Side-chain substitutions in a nanobody against a zinc D-Ala-D-Ala carboxypeptidase

The nanobody covered a largely helical surface near the N-terminus of its target, a zinc D-Ala-D-Ala carboxypeptidase from Bacteroidales, possibly represented here by a single domain. All structures and binding outcomes were computed, and none was measured.

Target sequence: MTPNFPLAELLRSPTAQFHSVSNLPGMDELNALMDLAVYLLQPLRNAAGCPVTVTSGYRSPQLNKIVNGAKNSQHMKGQAADCTAPCGADRLLDILQSLNIPFDQAILYRKRNFLHLSYNPSNNRRQIIIKK

Starting nanobody sequence: EVQLVESGGGLVQAGGSLRLSCAASGSVSSIIFSRWYRQAPGKQRELVASIFIGGLTNYVDSVKGRFTISRDNAENTLYLQMNSLKPEDTAVYYCWDVTMSYNLTPYWGQGTQVTVSS

Predicted structure:
């Protein structure tokens, strides 16, 4: 078994299940999720010295509204995932930069200790934002 | 490891048809997602069509209704049937596969030239 079948992990949402709302992507979002997994999340997970968990991946528009997500969230496009790890979100960001793993946006949330990552094959800006 | 070899490219007149093949060899048992890309001279490589292991397909708008992606799982061969070809379809066409066996490693073919004359 590969520990890295990220499609199911990228679609899993206990919040969607609790609220009985759909979290099913269209084909464009599935294509985007595959790029995110193959070129960003898998290389990051391979390089980490600790388990990396996706806590929020794809969000349907309905789910995004429930979680008070941004109106134009890349999670709704299948382009983003929020990640945690025992080694810390700071460490994940360091790995991302030191190995030159491609990304569009990386937002480090220090108090909540997670890393928001996005991937857009047509526009990977490598934007880093640090929040408290 | 997976090796991908494209074939079936060539010169064809506008309105004609071609069928591209991408034969996969090596550790092919866990291919889960396949794509055709194309790259015209001076342009970026663009996605043309995708097929998931369950048979779901997706196409860019410019080829919908003209191109059909399919896979023969018994022969581990990916196909792109291209009908009603236009000069703007001229490009090098690449196949792309992802397997679960090797940590979602993408594999690329070498490319096959398709030239559509007016």
């Amino acid at each position: 078994m590969t520990p890295n079948f990220p499609l199911a992990e990228l679609l899993r949402s206990p919040t969607a299940q609790f609220h009985s709302v759909s979290n099913l992507p269209g084909m464009d979002e599935l294509n985007a999720l595959m790029d995110l997994a193959v070129y960003l999340l898998q290389p990051l997970r391979n390089a980490a010295g600790c388990p990396v968990t996706v806590t929020s991946g794809y969000r349907s528009p309905q789910l995004n509204k429930i979680v008070n997500g941004a109106k134009n969230s890349q999670h709704m496009k299948g382009q983003a995932a929020d990640c945690t790890a025992p080694c810390g979100a700071d460490r994940l960001l360091d790995i991302l930069q030191s190995l030159n793993i491609p990304f569009d946006q990386a937002i480090l949330y220090r108090k909540r200790n997670f890393l928001h990552l996005s991937y857009n094959p047509s526009n990977n800006r490598r934007q880093i934002i640090i929040k408290k | 490891e997976v090796q991908l070899v494209e074939s079936g490219g060539g010169l064809v007149q506008a309105g004609g048809s071609l069928r591209l093949s991408c034969a996969a060899s090596g550790s092919v048992s866990s291919i889960i997602f396949s794509r055709w890309y194309r790259q015209a001279p001076g342009k970026q490589r663009e996605l043309v069509a995708s097929i998931f292991i369950g048979g779901l397909t997706n196409y860019v708008d410019s080829v919908k209704g003209r191109f059909t992606i399919s896979r023969d799982n018994a022969e581990n061969t990916l196909y792109l049937q291209m009908n009603s070809l236009k000069p703007e379809d001229t490009a090098v066409y690449y196949c792309w596969d992802v397997t679960m066996s090797y940590n979602l490693t993408p594999y690329w073919g070498q490319g096959t030239q398709v030239t559509v004359s007016s």

Residues were numbered sequentially along each chain, without an antibody numbering scheme. The covered surface ran from target M27 to Q42, mixing nonpolar side chains (M27, L30, M34, V38) with polar ones (N31, D35, Q42), and extended to the N-terminal loop. The binder's CDR2 lay near its M27 end, CDR1 over the middle, and CDR3 over the far end and the loop. Each trial was compared with the parent, the best design up to that point.

1. The takeaway for F to L at position 52 was that predicted binding improved. In CDR2, F52 had rested against target M27 and L30, whereas leucine only grazed M27. However, binder F33 gained contacts with target M27 and N31, and binder V98 with target M34, suggesting that the smaller side chain let its neighbours settle closer. This variant became the parent.

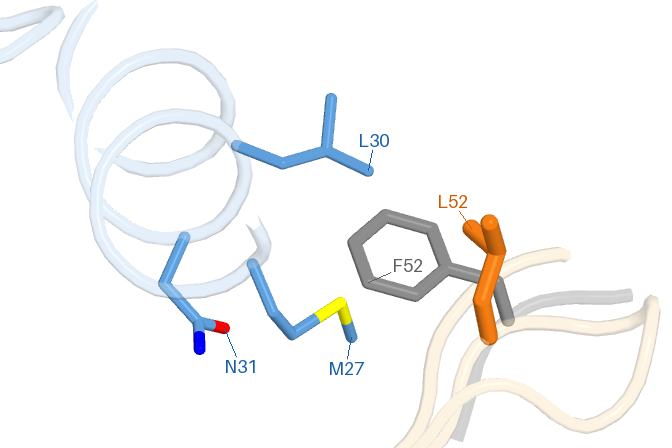
F to L at position 52 near target M27, L30 and N31, with the old side chain gray, the new one orange and target residues blue. The close-ups each come from a single predicted structure, whose polar contacts are dashed; the text follows the consensus of the predictions, so the two can differ.

2. Introducing M to H at position 100 and L to V at position 104 was predicted to lower binding sharply. In the parent's CDR3, M100 lay against target P6, while L104 covered target A37 and V38 and made a backbone hydrogen bond to Q42. The variant could not be placed reliably. A more polar ring or a shorter side chain might each have weakened this nonpolar packing, and both substitutions were discarded.

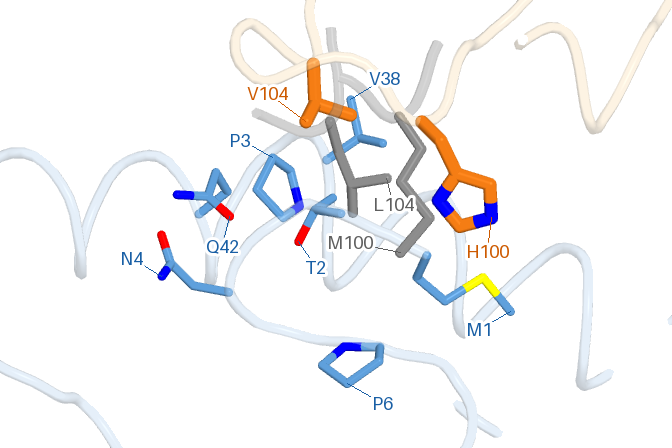
M to H at position 100 and L to V at position 104, with target residues including N4, P6, V38 and Q42.

3. Under I to T at position 32 and S to H at position 50, computed affinity moved steeply downward. Binder I32 had only brushed target M34, but S50 had hydrogen-bonded to target N31. No dependable complex emerged. Histidine may have been too bulky for the serine's place, although its effect was not separated from the threonine's. The parent was kept.

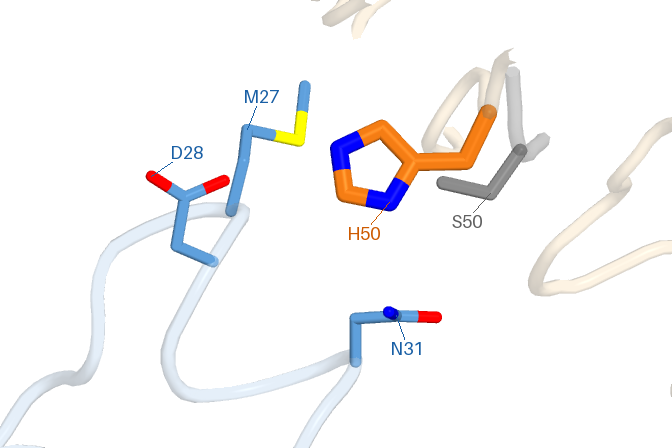
S to H at position 50, with target M27, D28 and N31.

4. With S to G at position 101, the binder was expected to bind about as before. Either CDR3 residue made only glancing contact with target N4, so the hydroxyl apparently contributed little. The substitution was not retained.

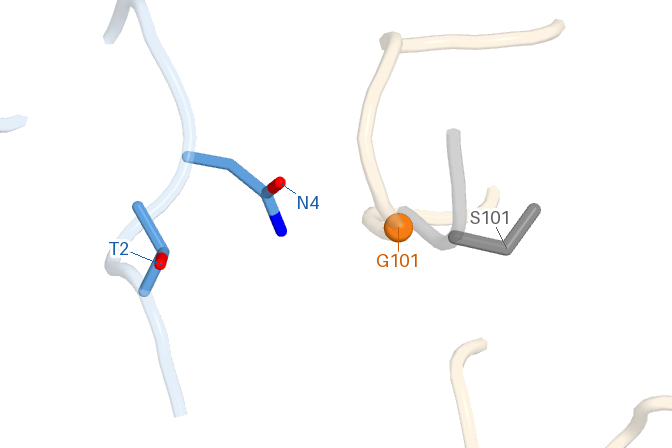
S to G at position 101, with target T2 and N4.

5. For Y to K at position 102 with P to G at position 106, predicted binding deteriorated greatly. Binder Y102 had leaned on target T2, and P106 on target V38 and Y39. The variant's position was uncertain. Glycine removes both the packing surface and the backbone restraint of proline, but the loss of the tyrosine ring could also have mattered. Neither was kept.

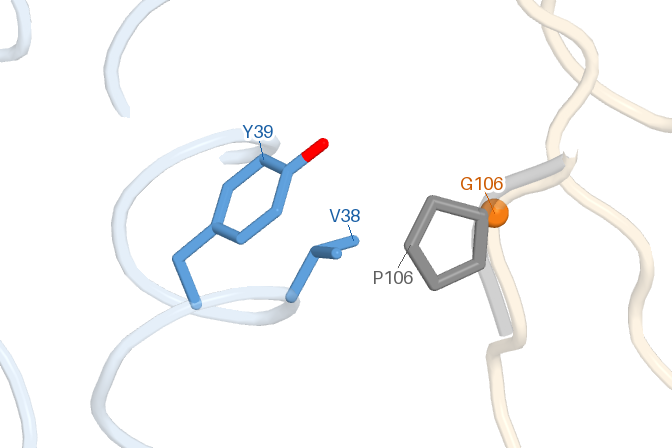
P to G at position 106, overlaid on the earlier design's pose, with target V38 and Y39.

6. Introducing W to M at position 96 and L to D at position 104 lowered predicted binding substantially. Methionine could not reproduce the hydrogen bond from binder W96 to target Y39, and aspartate put a charge where leucine had covered target A37 and V38. Either might explain why no credible arrangement was found, and the parent stood.

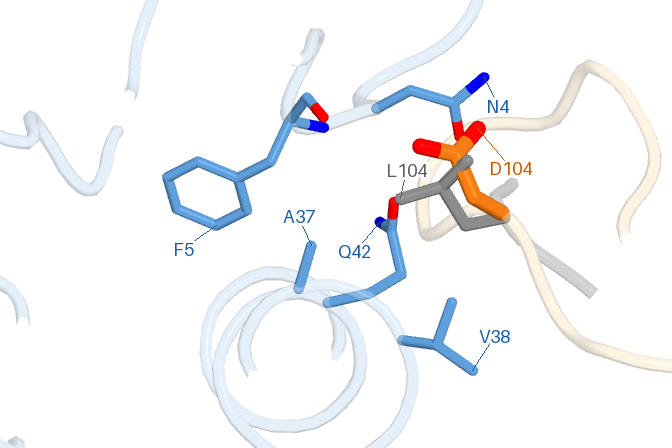
L to D at position 104, overlaid on the earlier design's pose, with target residues including A37, V38 and Q42.

7. Under F to Y at position 33, modelled affinity fell a long way. In CDR1, F33 had packed against target M27, N31 and M34. Tyrosine kept M34 and hydrogen-bonded to N31, but lost M27, while binder R35 lost a hydrogen bond to N31. The added hydroxyl seemingly disturbed an existing polar network, and new packing of binder W96 on target Y39 did not compensate. Phenylalanine was retained.

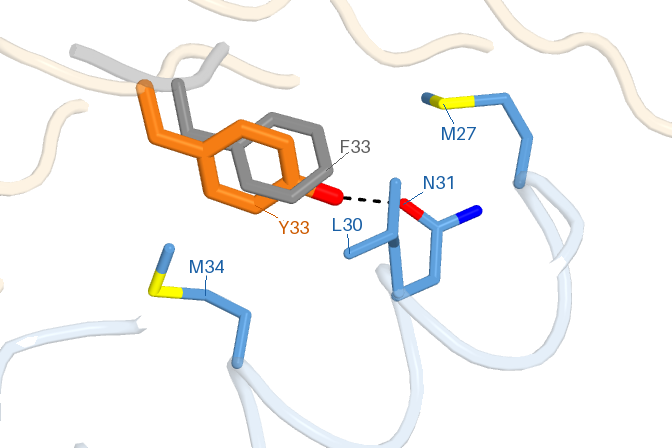
F to Y at position 33, with target M27, L30, N31 and M34.

8. With V to I at position 98, the binder was predicted to bind far less avidly. Isoleucine added target V38 to the valine's contact with M34, and binder W96 also reached M34, but the backbone hydrogen bond from binder L104 to target Q42 disappeared. The extra carbon may have displaced CDR3, although the contacts only partly explained so large a loss. Valine stayed.

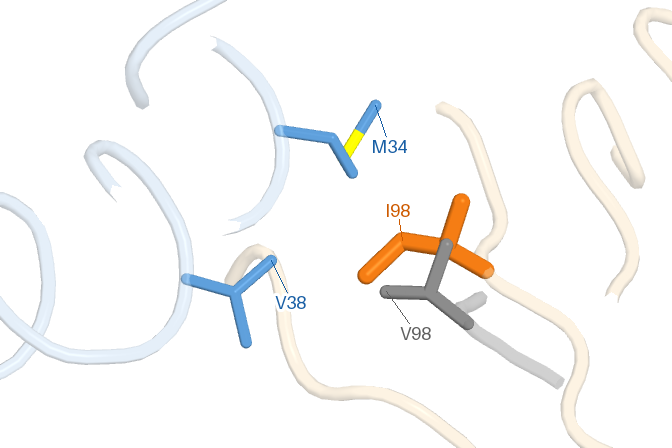
V to I at position 98, with target M34 and V38.

9. The result for N to G at position 103 was that predicted binding held steady. Binder N103 had both packed against and hydrogen-bonded to target Q42, which glycine scarcely reached. That bond was apparently dispensable, perhaps because water could replace it. The parent was unchanged.

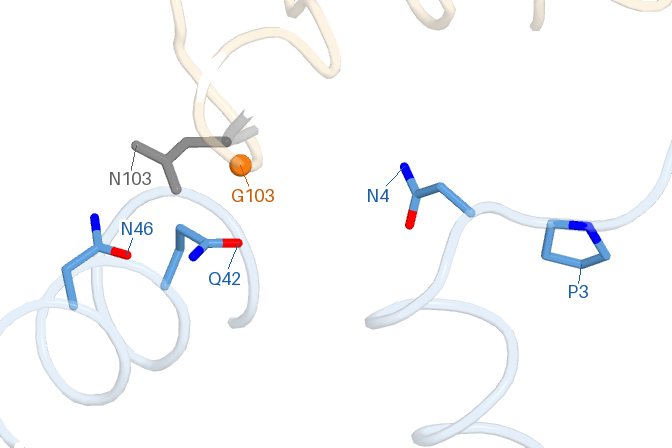
N to G at position 103, with target P3, N4, Q42 and N46.

10. Introducing P to W at position 106 was predicted to weaken binding severely. Proline had fitted against target V38 and Y39, whereas the tryptophan variant had no well-defined placement. The site probably depended on proline's compact shape or its restraint of the loop, which nonpolar bulk could not supply. The substitution was dropped.

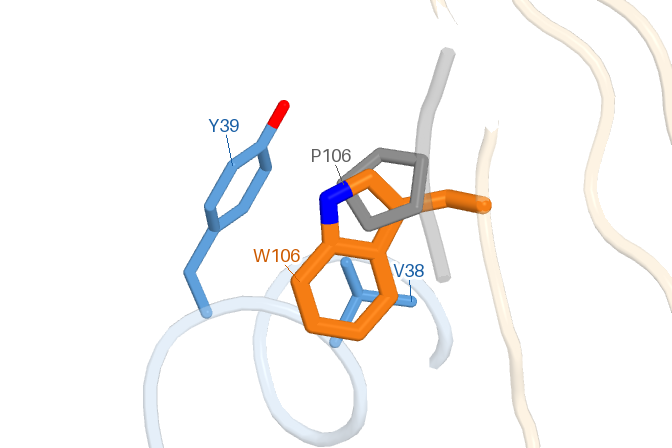
P to W at position 106, with target V38 and Y39.

11. Under L to K at position 56 and N to E at position 58, computed affinity dropped markedly. Both original CDR2 residues had touched target M27, and N58 had hydrogen-bonded to target D28. No trustworthy complex was obtained. Glutamate may have been repelled by D28, but lysine could not be excluded as a cause. Neither was carried forward.

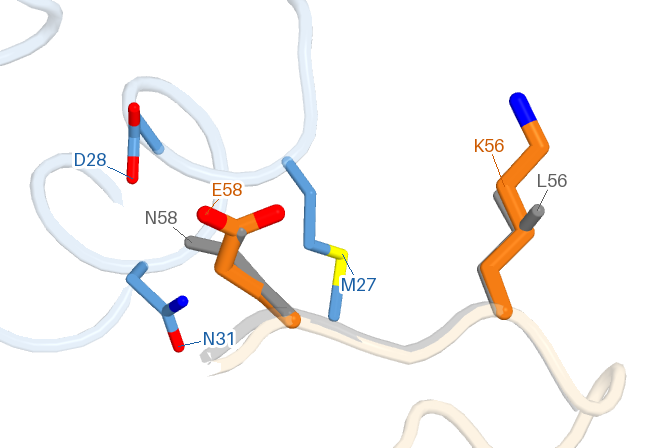
L to K at position 56 and N to E at position 58, with target M27, D28 and N31.

12. With L to R at position 56 and N to G at position 58, the binder was expected to bind more avidly. Where leucine had met only target M27, arginine lay along G26, M27 and L30 and hydrogen-bonded to the backbone of P25. Glycine gave up the bond to target D28 and hardly touched M27. Framework L47 of the binder gained target N31, while binder V98 left target M34. Arginine's long chain and polar tip plausibly suited this junction of loop and helix, though glycine may have made room. Both entered the new parent.

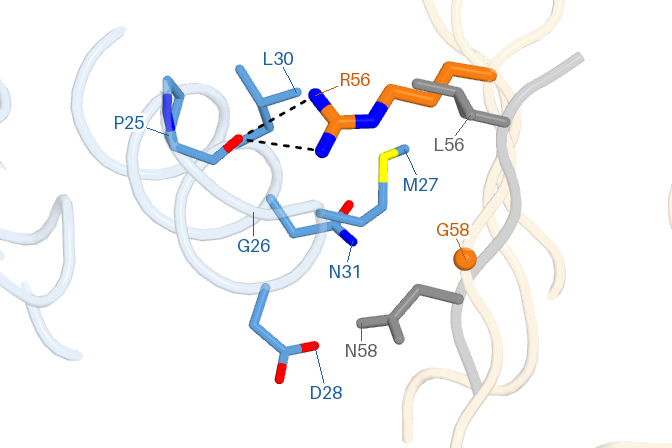
L to R at position 56 and N to G at position 58, with target residues including P25, G26, M27, D28 and L30.

13. For R to L at position 56 with L to F at position 104, predicted binding deteriorated badly. Leucine at 56 again reached only target M27. Phenylalanine touched target P3, abandoning A37, V38 and Q42, including the backbone hydrogen bond. Binder L47 lost target N31, although binder V98 gained target V38. Both ends of the interface were thus eroded, so the loss could not be apportioned. The parent was kept.

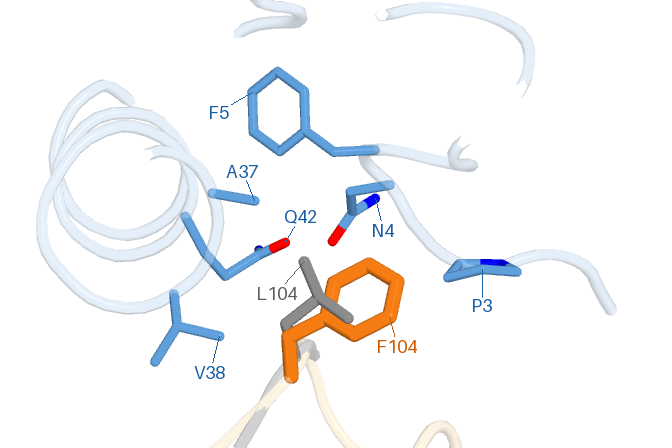
L to F at position 104, with target residues including P3, A37, V38 and Q42.

14. Introducing F to D at position 33 greatly reduced predicted binding. The ring that spanned target M27, N31 and M34 gave way to a short, charged group, and the binder could no longer be positioned with confidence. Together with the tyrosine result, this suggested a need for a wholly nonpolar side chain. F33 remained.

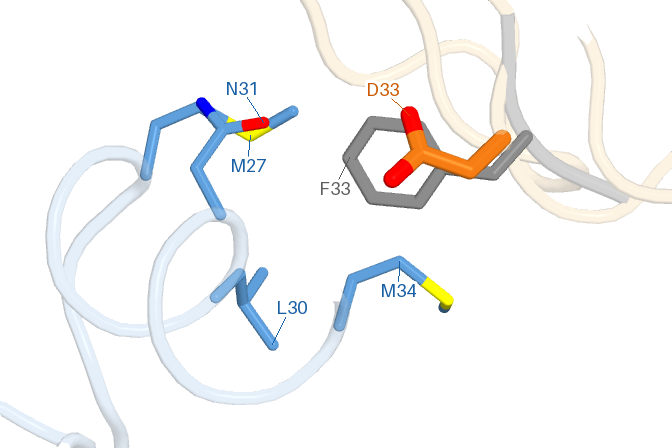
F to D at position 33, overlaid on the earlier design's pose, with target M27, L30, N31 and M34.

15. Under R to S at position 35 and P to W at position 106, modelled affinity moved far downward. Binder R35 had formed a salt bridge with target D35 and hydrogen bonds to the side chain and backbone of N31, which serine was probably too short to preserve. The variant's placement was unresolved. Because the tryptophan had been damaging alone, the serine's effect remained unknown. Both were rejected.

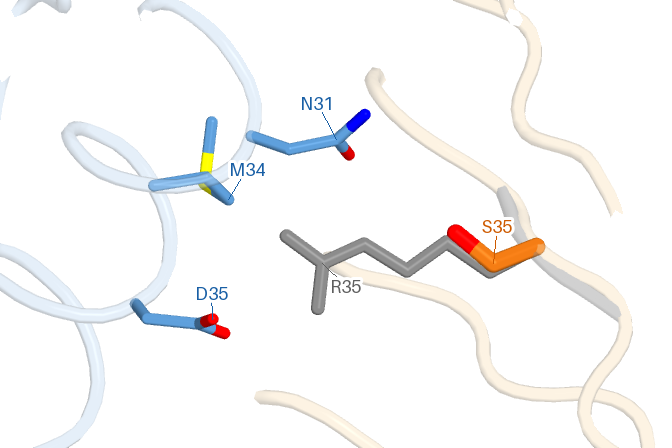
R to S at position 35, overlaid on the earlier design's pose, with target N31, M34 and D35.

16. With S to G at position 101, now in the newer parent, the binder was predicted to bind much as it had. Serine skimmed target P3 and N4, and glycine only N4. Binder V98 regained target M34 without evident benefit. Position 101 again appeared peripheral, and serine was kept.

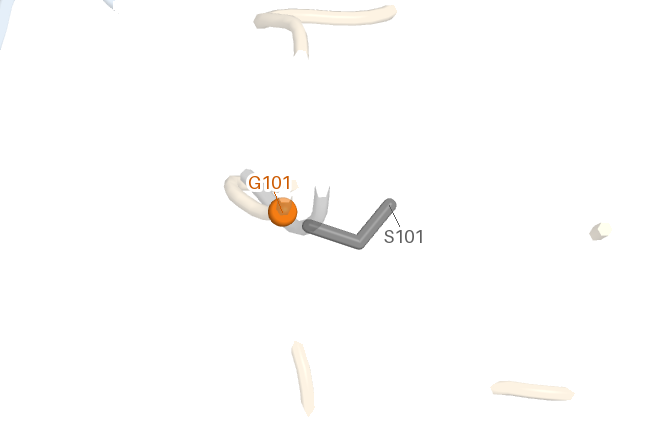
S to G at position 101, with no target residue close enough to be drawn.

17. The outcome for R to L at position 35 with P to I at position 106 was a large fall in predicted binding. Leucine could form neither the salt bridge to target D35 nor arginine's hydrogen bonds to N31, and isoleucine replaced the rigid ring beside target V38 and Y39. No reliable complex was found, and either change could have been responsible. The parent was retained.

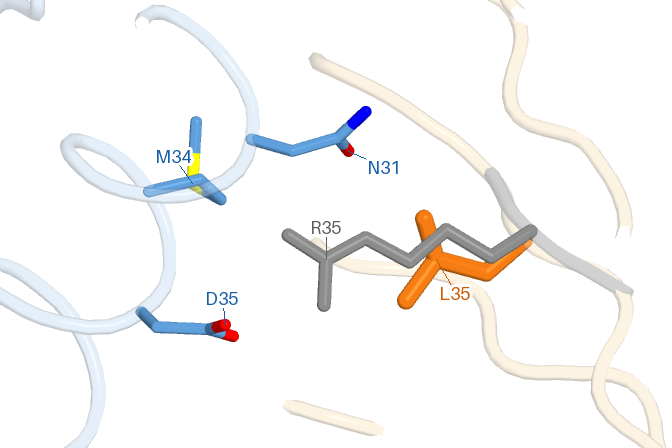
R to L at position 35, overlaid on the earlier design's pose, with target N31, M34 and D35.

The best design was that of trial 12, carrying F to L at position 52, L to R at position 56 and N to G at position 58, all in CDR2. Its predicted binding was far better than that of the starting nanobody, and its interface was modelled with moderate confidence.

Final nanobody sequence: EVQLVESGGGLVQAGGSLRLSCAASGSVSSIIFSRWYRQAPGKQRELVASILIGGRTGYVDSVKGRFTISRDNAENTLYLQMNSLKPEDTAVYYCWDVTMSYNLTPYWGQGTQVTVSS

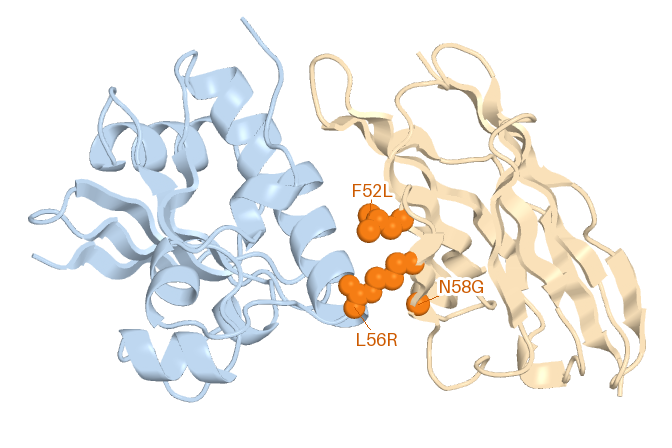
The whole final complex, with the target pale blue, the binder pale orange and side chains that differ from the start as orange spheres.

Around target P25 to L30, the predictions favored leucine over phenylalanine at binder position 52, and arginine at 56 paired with glycine at 58. Over the middle of the helix they favored a nonpolar ring at 33, with binder R35 and S50 supplying polar partners for target N31 and R35 also pairing with D35. Toward target V38, Y39 and Q42, they favored binder W96 as a hydrogen-bond donor and the closely fitting V98, L104 and P106. The case for positions 35, 50, 96 and 104 rested on contacts and paired substitutions only. Positions 101 and 103 tolerated glycine. The clearest changes to avoid were added polarity at 33, extra bulk at 98 and replacement of the proline at 106 with a large ring.